The target is a SnoaL-like domain-containing protein from Bacillales, possibly just one domain of it. Its site is a largely hydrophobic pocket formed by helices and strands, with a loop alongside.

Target sequence: MVSKEIRDIIENYLEAYNSFETERMVELLDSDIKFRNISNGETTTETRGIQAFRELAEQSSTMFSSRRQTITDYSVINDKVEVGIDYEGILAVDFPNGLKSGDKLQLKGKTTFKINEGKISLIEDYS

Starting nanobody: EVQLVESGGGLVQPGRSLTLSCAASGFTVSTNYVGWYRQAPGKQRELVALIKGDSINYADSVKGRFTISRDNAKNSIYLQMNSLRPEDTALYYCAKVSISIGLYVSIRPDYWGQGTQVTVSS

Predicted starting complex, target first:
């Protein structure tokens, strides 16, 4: 069972993401925040620290005109909180693989969080 | 070795239906993004439909007419194309796609099949 305090932190982070409010996301992070993107079991991108996180978050925010991550469930695995996520977004840019500005994507994934002393210290996006 | 083999293309009249099949090997379709792309003469390849688990996405131009499905036992995906139009004429490809759209955004088809031709003409 995930505590209310931890759920509130995660929900505030996702709400900031959904609202395109990068600095609100950053305010919830430990100064030594680690981020990893994991695709098919492999880390494809990793950042350490607030500045690298902010740069990635700002870059990704420009790719959508609308985006939303919705929590579907919580679980605890070791010292991490795993959050099931429904993703929904409308692209703001063209991709070289046939996706275009205005296209809607609806995907499922999960994100794991580690929280230390009221701050998020690890974020892993799984796809 | 990852392989994707399309079949089921052909010449059909407008308004008719066609089903494409894609047999995959070297990976499990149910736990990966797999989808259909098409390339009309003189145009860039475009996404038609994408599936992973219960998540399904369609291009706007085909919504309501095309249906993607999966058979886990055969490790295959299908594209049911109804109400076909001349503008659906294209070479149709099956692809395995890597997608991340959270904080890191990447959409990359990693492996392609050879393609199967669909021609819709009156």
């Amino acid at each position: 069972m995930v505590s209310k305090e931890i759920r509130d932190i995660i929900e505030n982070y996702l709400e900031a993401y959904n609202s395109f409010e990068t600095e609100r996301m950053v305010e919830l992070l430990d100064s030594d925040i680690k981020f990893r993107n994991i695709s098919n079991g492999e880390t494809t991108t990793e950042t350490r620290g607030i500045q690298a996180f902010r740069e990635l978050a700002e870059q990704s925010s420009t790719m959508f005109s609308s985006r939303r991550q919705t929590i579907t469930d919580y679980s605890v695995i070791n010292d991490k909180v795993e959050v099931g996520i429904d993703y929904e977004g409308i692209l703001a840019v063209d991709f070289p693989n046939g996706l275009k500005s205005g296209d809607k994507l609806q995907l499922k994934g999960k994100t794991t969080f580690k929280i230390n002393e009221g701050k998020i210290s690890l974020i892993e996006d799984y796809s | 070795e990852v392989q994707l083999v399309e079949s089921g293309g052909g010449l059909v009249q407008p308004g008719r239906s066609l089903t494409l099949s894609c047999a995959a090997s070297g990976f499990t379709v149910s736990t990966n993004y797999v989808g259909w792309y098409r390339q009309a003469p003189g145009k860039q390849r475009e996404l038609v439909a994408l599936i992973k688990g219960d998540s399904i996405n369609y291009a706007d131009s085909v919504k309501g007419r095309f249906t993607i499905s999966r058979d886990n036992a055969k490790n295959s995906i299908y594209l049911q194309m109804n109400s076909l139009r001349p503008e659906d004429t294209a070479l149709y490809y099956c692809a395995k796609v890597s997608i991340s759209i959270g904080l890191y955004v990447s959409i990359r088809p990693d492996y392609w099949g050879q393609g199967t031709q669909v021609t819709v003409s009156s």

Every structure and binding outcome here is computed rather than measured. Numbering runs sequentially along each chain, without an antibody scheme, and each mutant is compared with its parent, the best design so far.

## V105M

Is V105M a poorer binder than the parent? No, it is predicted to be equivalent. In CDR3, Val105 rests against the target's Ser60, Met63, Phe64 and Phe95. Methionine keeps all but Ser60, suggesting that either hydrophobic side chain suits this patch. Valine stays.

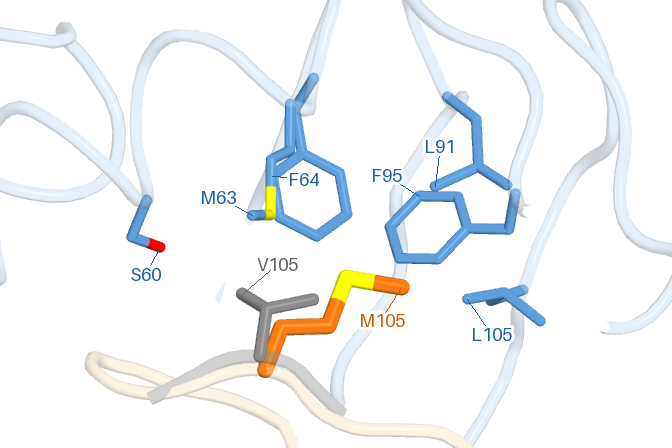
V105M near Met63, Phe64 and Phe95, with the old side chain gray, the new one orange and target residues blue. Here and below, any dashes link polar atoms that lie close in one sampled model; the text goes by what most predictions agree on, which may be fewer bonds.

## N32H/S100T/S106N

Is N32H/S100T/S106N worth making? Probably not; binding is predicted to fall. Ser100 hydrogen-bonds to the target's Asn37, whereas threonine only leans on it. Position 32 still grazes target Asn40, and 106 has no lasting contact. The lost bond may matter, but no mutation is isolated.

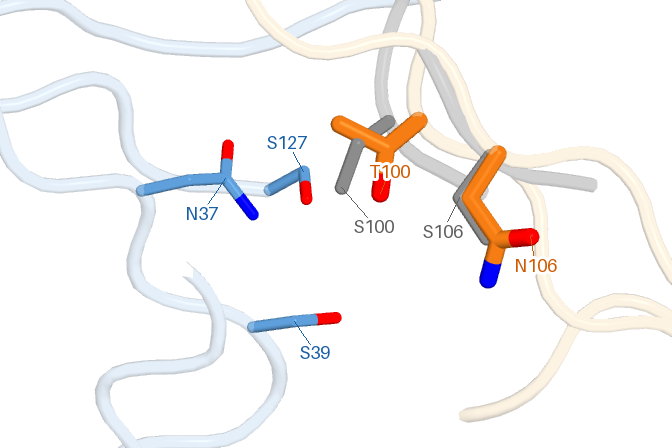
S100T and S106N with target Asn37, Ser39 and Ser127.

## Y33M/S98H/G102R

Up, down or flat: where does Y33M/S98H/G102R send predicted binding? Flat. Arg102 reaches the target's Gln69, Tyr87 and Asp125 and adds hydrogen bonds, while His98 bonds to target Ser39. However, position 33 loses target Leu107, and CDR3 gives up backbone bonds elsewhere. Gains and losses may cancel.

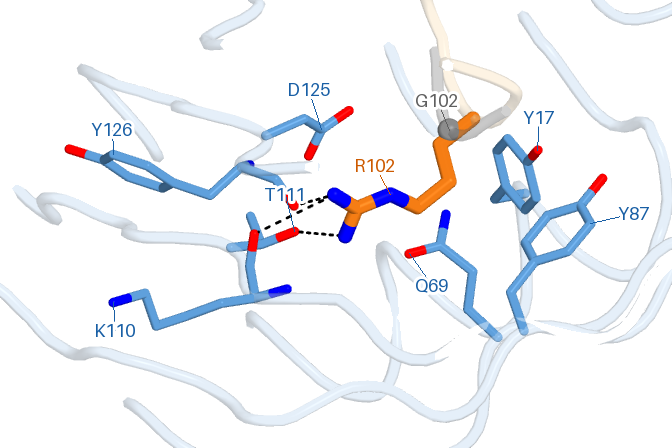
G102R among target Tyr17, Gln69, Tyr87 and Asp125.

## N57L

Does N57L make a poorer binder? No, the prediction is about the same. In CDR2, leucine preserves the contact with target Leu105 but cannot make asparagine's hydrogen bond to the Gln106 backbone. That bond appears dispensable here.

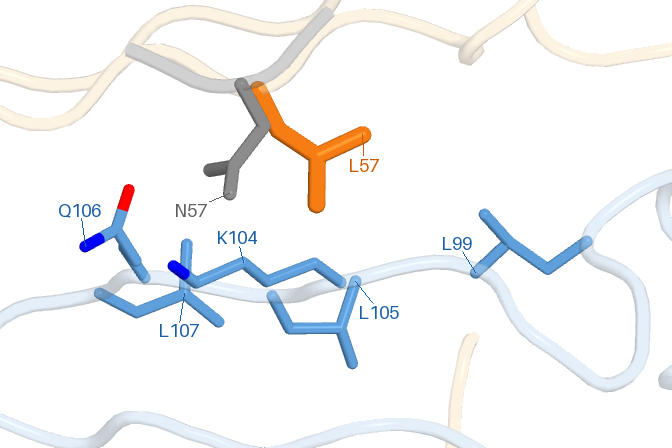
N57L beside target Leu105 and Gln106.

## S100V/V105T

Would S100V/V105T pay off? Probably not; predicted binding falls sharply. The mutant cannot be placed reliably, so its contacts are unknown. Valine lacks the hydroxyl that bonds to target Asn37, and threonine brings one to the hydrophobic patch around target Phe64. Either could contribute.

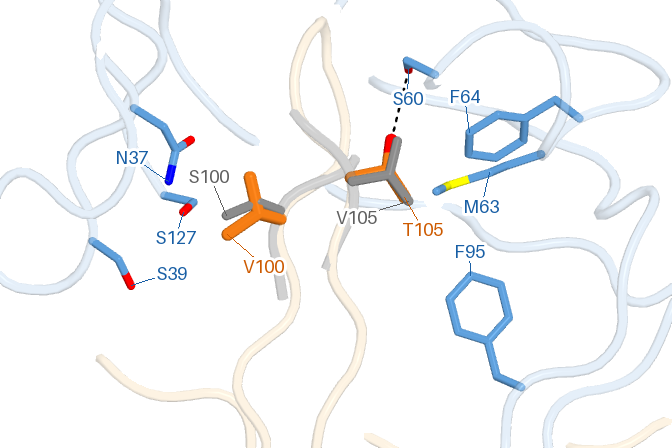
S100V and V105T with target Asn37, Met63, Phe64 and Phe95.

## N32S/Y104Q

Does N32S/Y104Q move binding up, down or neither? Down, by prediction. Tyr104 lies against the target's Phe35, Asn37, Thr45 and Leu56. Glutamine hydrogen-bonds to Asn37, Thr44 and Thr45 but leaves the hydrophobic pair, perhaps a poor exchange. Ser32 also loses a faint contact with target Asn40.

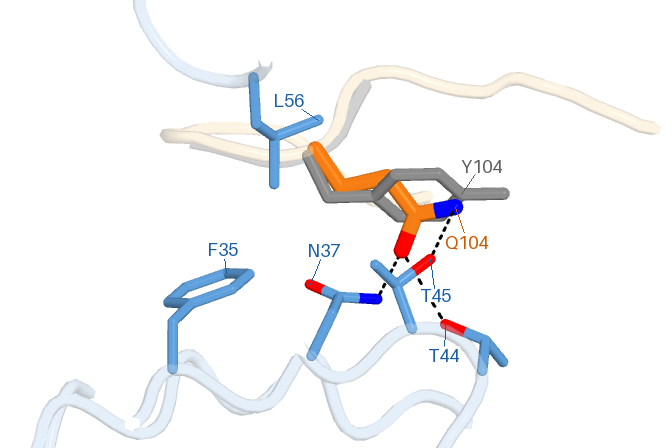
Y104Q with target Phe35, Asn37, Thr44, Thr45 and Leu56.

## I107Y

Is I107Y a poorer binder than the parent, still our starting design? No, it is predicted to be better. Both residues lie against Phe95, Asn97 and Leu99 in the target's loop. Isoleucine bonds to Asn97 through its own backbone, while tyrosine uses its side chain to reach the Asn97 backbone. A broad ring with a polar tip plausibly suits this mixed surface. I107Y is carried forward.

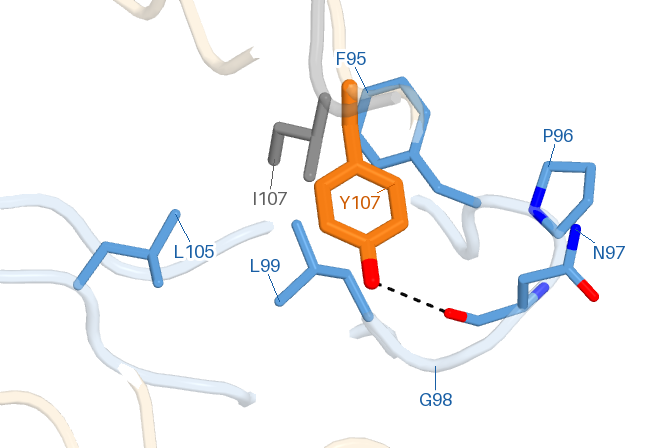
I107Y against target Phe95, Asn97 and Leu99.

## Y107L

Is Y107L worth a try? Probably not; weaker binding is expected. Leucine retains the target's Phe95 and Leu99 but loses both the packing and the hydrogen bond at Asn97. Hydrophobicity alone seems unable to replace tyrosine.

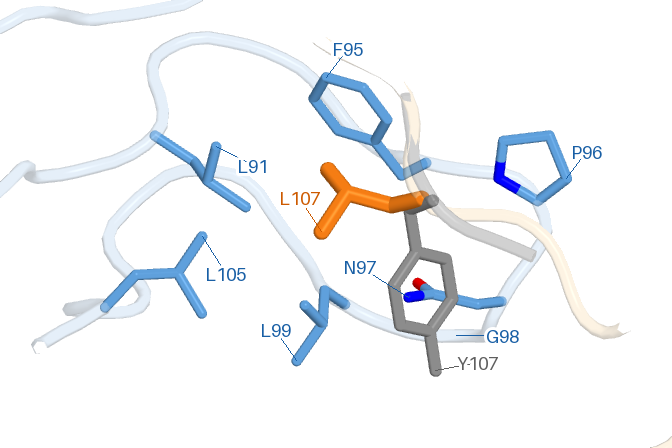
Y107L with target Phe95, Asn97 and Leu99.

## Y33I/L103D

Up, down or flat for Y33I/L103D? Far down, the prediction says. Leu103 nestles among the target's Phe35, Phe53, Leu56 and Ala57. Aspartate abandons them and puts a negative charge near target Asp125. The binder shifts, and position 33 trades target Leu107 for Leu99. Lost packing and repulsion are likely causes, although Y33I may share the blame.

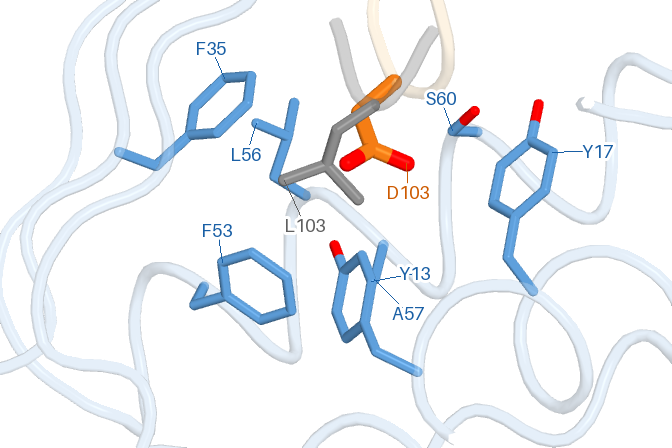
L103D with target Phe35, Phe53, Leu56 and Ala57.

## S55F

Does S55F weaken the binder? No, modelled binding holds level. Ser55 hydrogen-bonds to the backbone of target Gln106, while phenylalanine rests on Leu105 and Gln106. This packing may offset the bonds lost here and at binder positions 57 and 107. The parent stays.

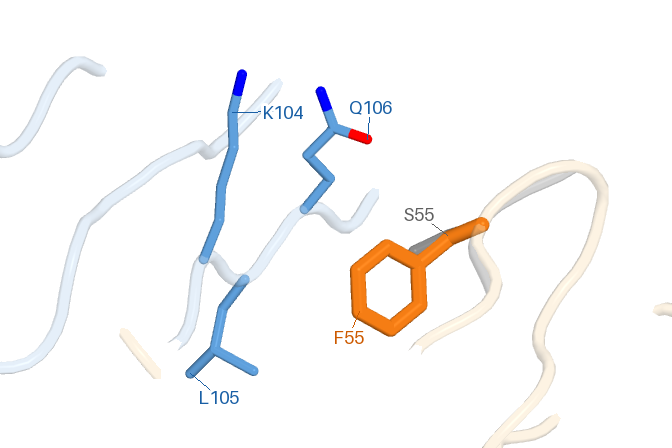
S55F near target Lys104, Leu105 and Gln106, with the old binder laid onto the new pose.

## Y107N

Should we take Y107N? Probably not; a large drop in binding is predicted. Asparagine still touches the target's Phe95 and Asn97 but loses Leu99 and the bond to the Asn97 backbone. CDR2's bonds to target Gln106 disappear too. A short polar side chain seems to cover this loop poorly.

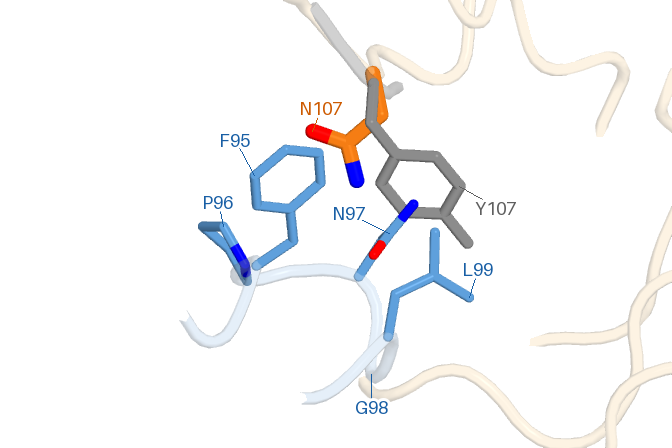
Y107N beside target Phe95, Asn97 and Leu99.

## S55T/S98R

Which way does S55T/S98R move binding, if at all? Up, in the prediction. Ser98 has no stable partner, but arginine reaches the target's Glu42 to form a salt bridge. Thr55 gives up the bond to target Gln106, while framework Leu47 gains a backbone bond to target Gly98. The charge pair is the likeliest explanation, though untested alone. Both mutations join the parent.

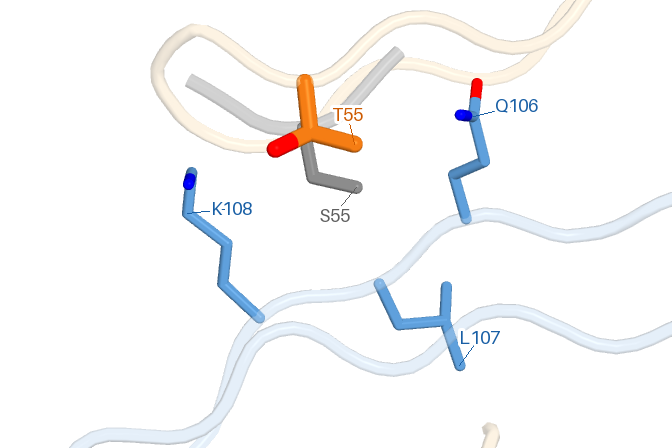
S55T near target Gln106, Leu107 and Lys108.

## N32H/S100T/Y104S

Is N32H/S100T/Y104S poorer than this new parent? No, it is computed to bind about equally. Ser104 keeps tyrosine's contacts with the target's Phe35, Asn37 and Thr45 and adds a hydrogen bond to Thr45. Thr100 forfeits bonds to target Asn37 and Ser127, possibly cancelling a gain, while His32 only brushes target Asn40. The parent is retained.

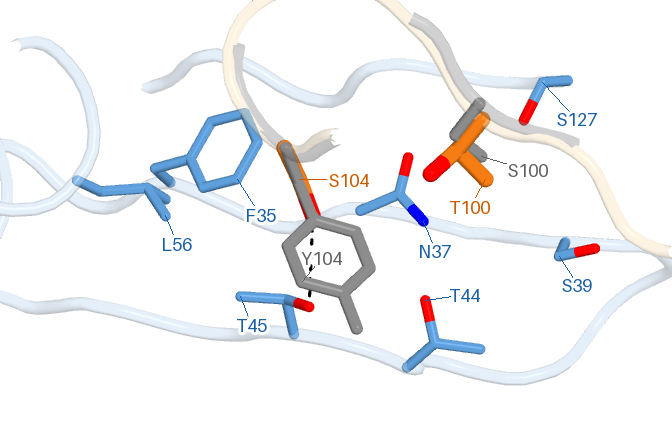
Y104S and S100T with target Phe35, Asn37, Thr45 and Ser127.

## N32H/Y104S/S106T

Is N32H/Y104S/S106T worth it? Probably, yes; a gain in binding is predicted. Ser104 again bonds to the target's Thr45 and now touches Leu56 as well as Phe35. His32 settles against target Asn40, and Thr106 skims target Asn37 and Thr44. Keeping Ser100 may explain the contrast with the previous mutant, but so may adding Thr106. All three mutations are kept.

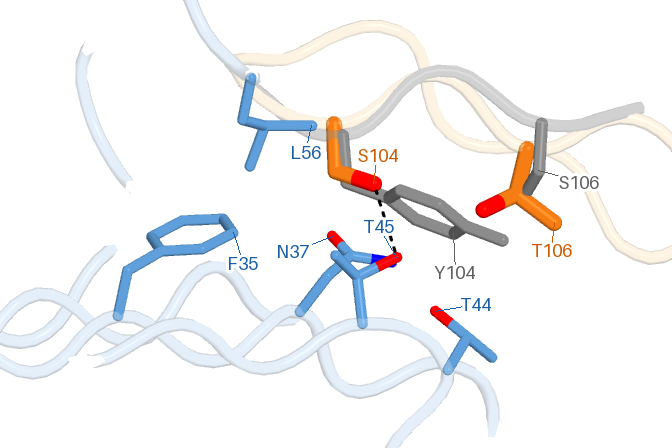
Y104S and S106T with target Phe35, Asn37, Thr44, Thr45 and Leu56.

## H32F/R98Y/Y107R

Up, down or flat with H32F/R98Y/Y107R? Steeply down, by prediction, with no dependable structure to explain why. Tyr98 lacks the charge to pair with target Glu42, Arg107 removes the ring that lies on the target's loop, and Phe32 offers target Asn40 no polar group. Any of these could matter.

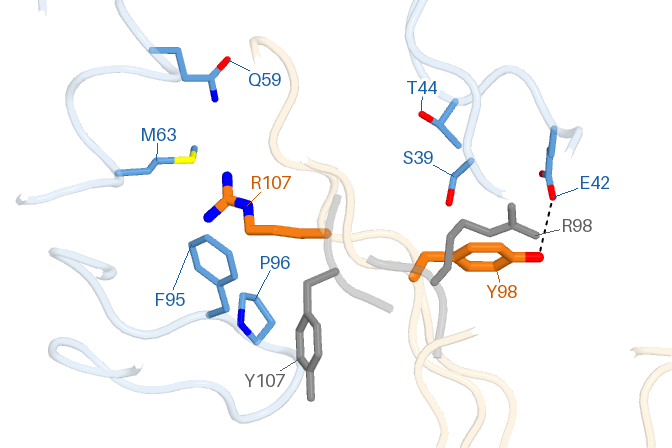
R98Y and Y107R with target Ser39, Glu42 and Phe95.

## What the target wants

The best design carries N32H/S55T/S98R/Y104S/S106T/I107Y. It is predicted to bind far better than the start, with a confidently modelled interface.

Final sequence: EVQLVESGGGLVQPGRSLTLSCAASGFTVSTHYVGWYRQAPGKQRELVALIKGDTINYADSVKGRFTISRDNAKNSIYLQMNSLRPEDTALYYCAKVRISIGLSVTYRPDYWGQGTQVTVSS

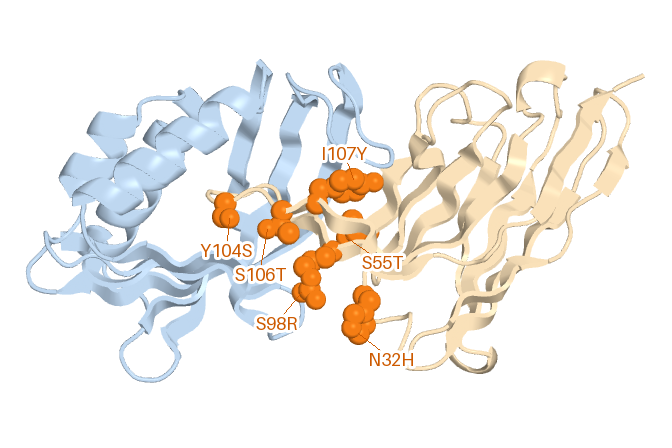
The final complex, with the target pale blue, the binder pale orange and side chains that differ from the start as orange spheres.

The predictions favor a hydrophobic CDR3 tip, with Ile101 against the target's Phe64 and Tyr87, Leu103 among its Phe35, Phe53 and Leu56, and valine or methionine at 105. The clearest single preference is tyrosine at 107, spanning the target's Phe95, Asn97 and Leu99.

Around that core, combined mutations point to arginine at 98 for target Glu42, serine at 100 for target Asn37, and serine or tyrosine at 104 to keep contact with target Phe35. Binder positions 55 and 57 appear more forgiving.

The predictions argue against leucine or asparagine in place of Tyr107. Less directly, they also discourage a negative charge at 103, a polar side chain at 105, and gaining hydrogen bonds at 104 at the expense of hydrophobic packing.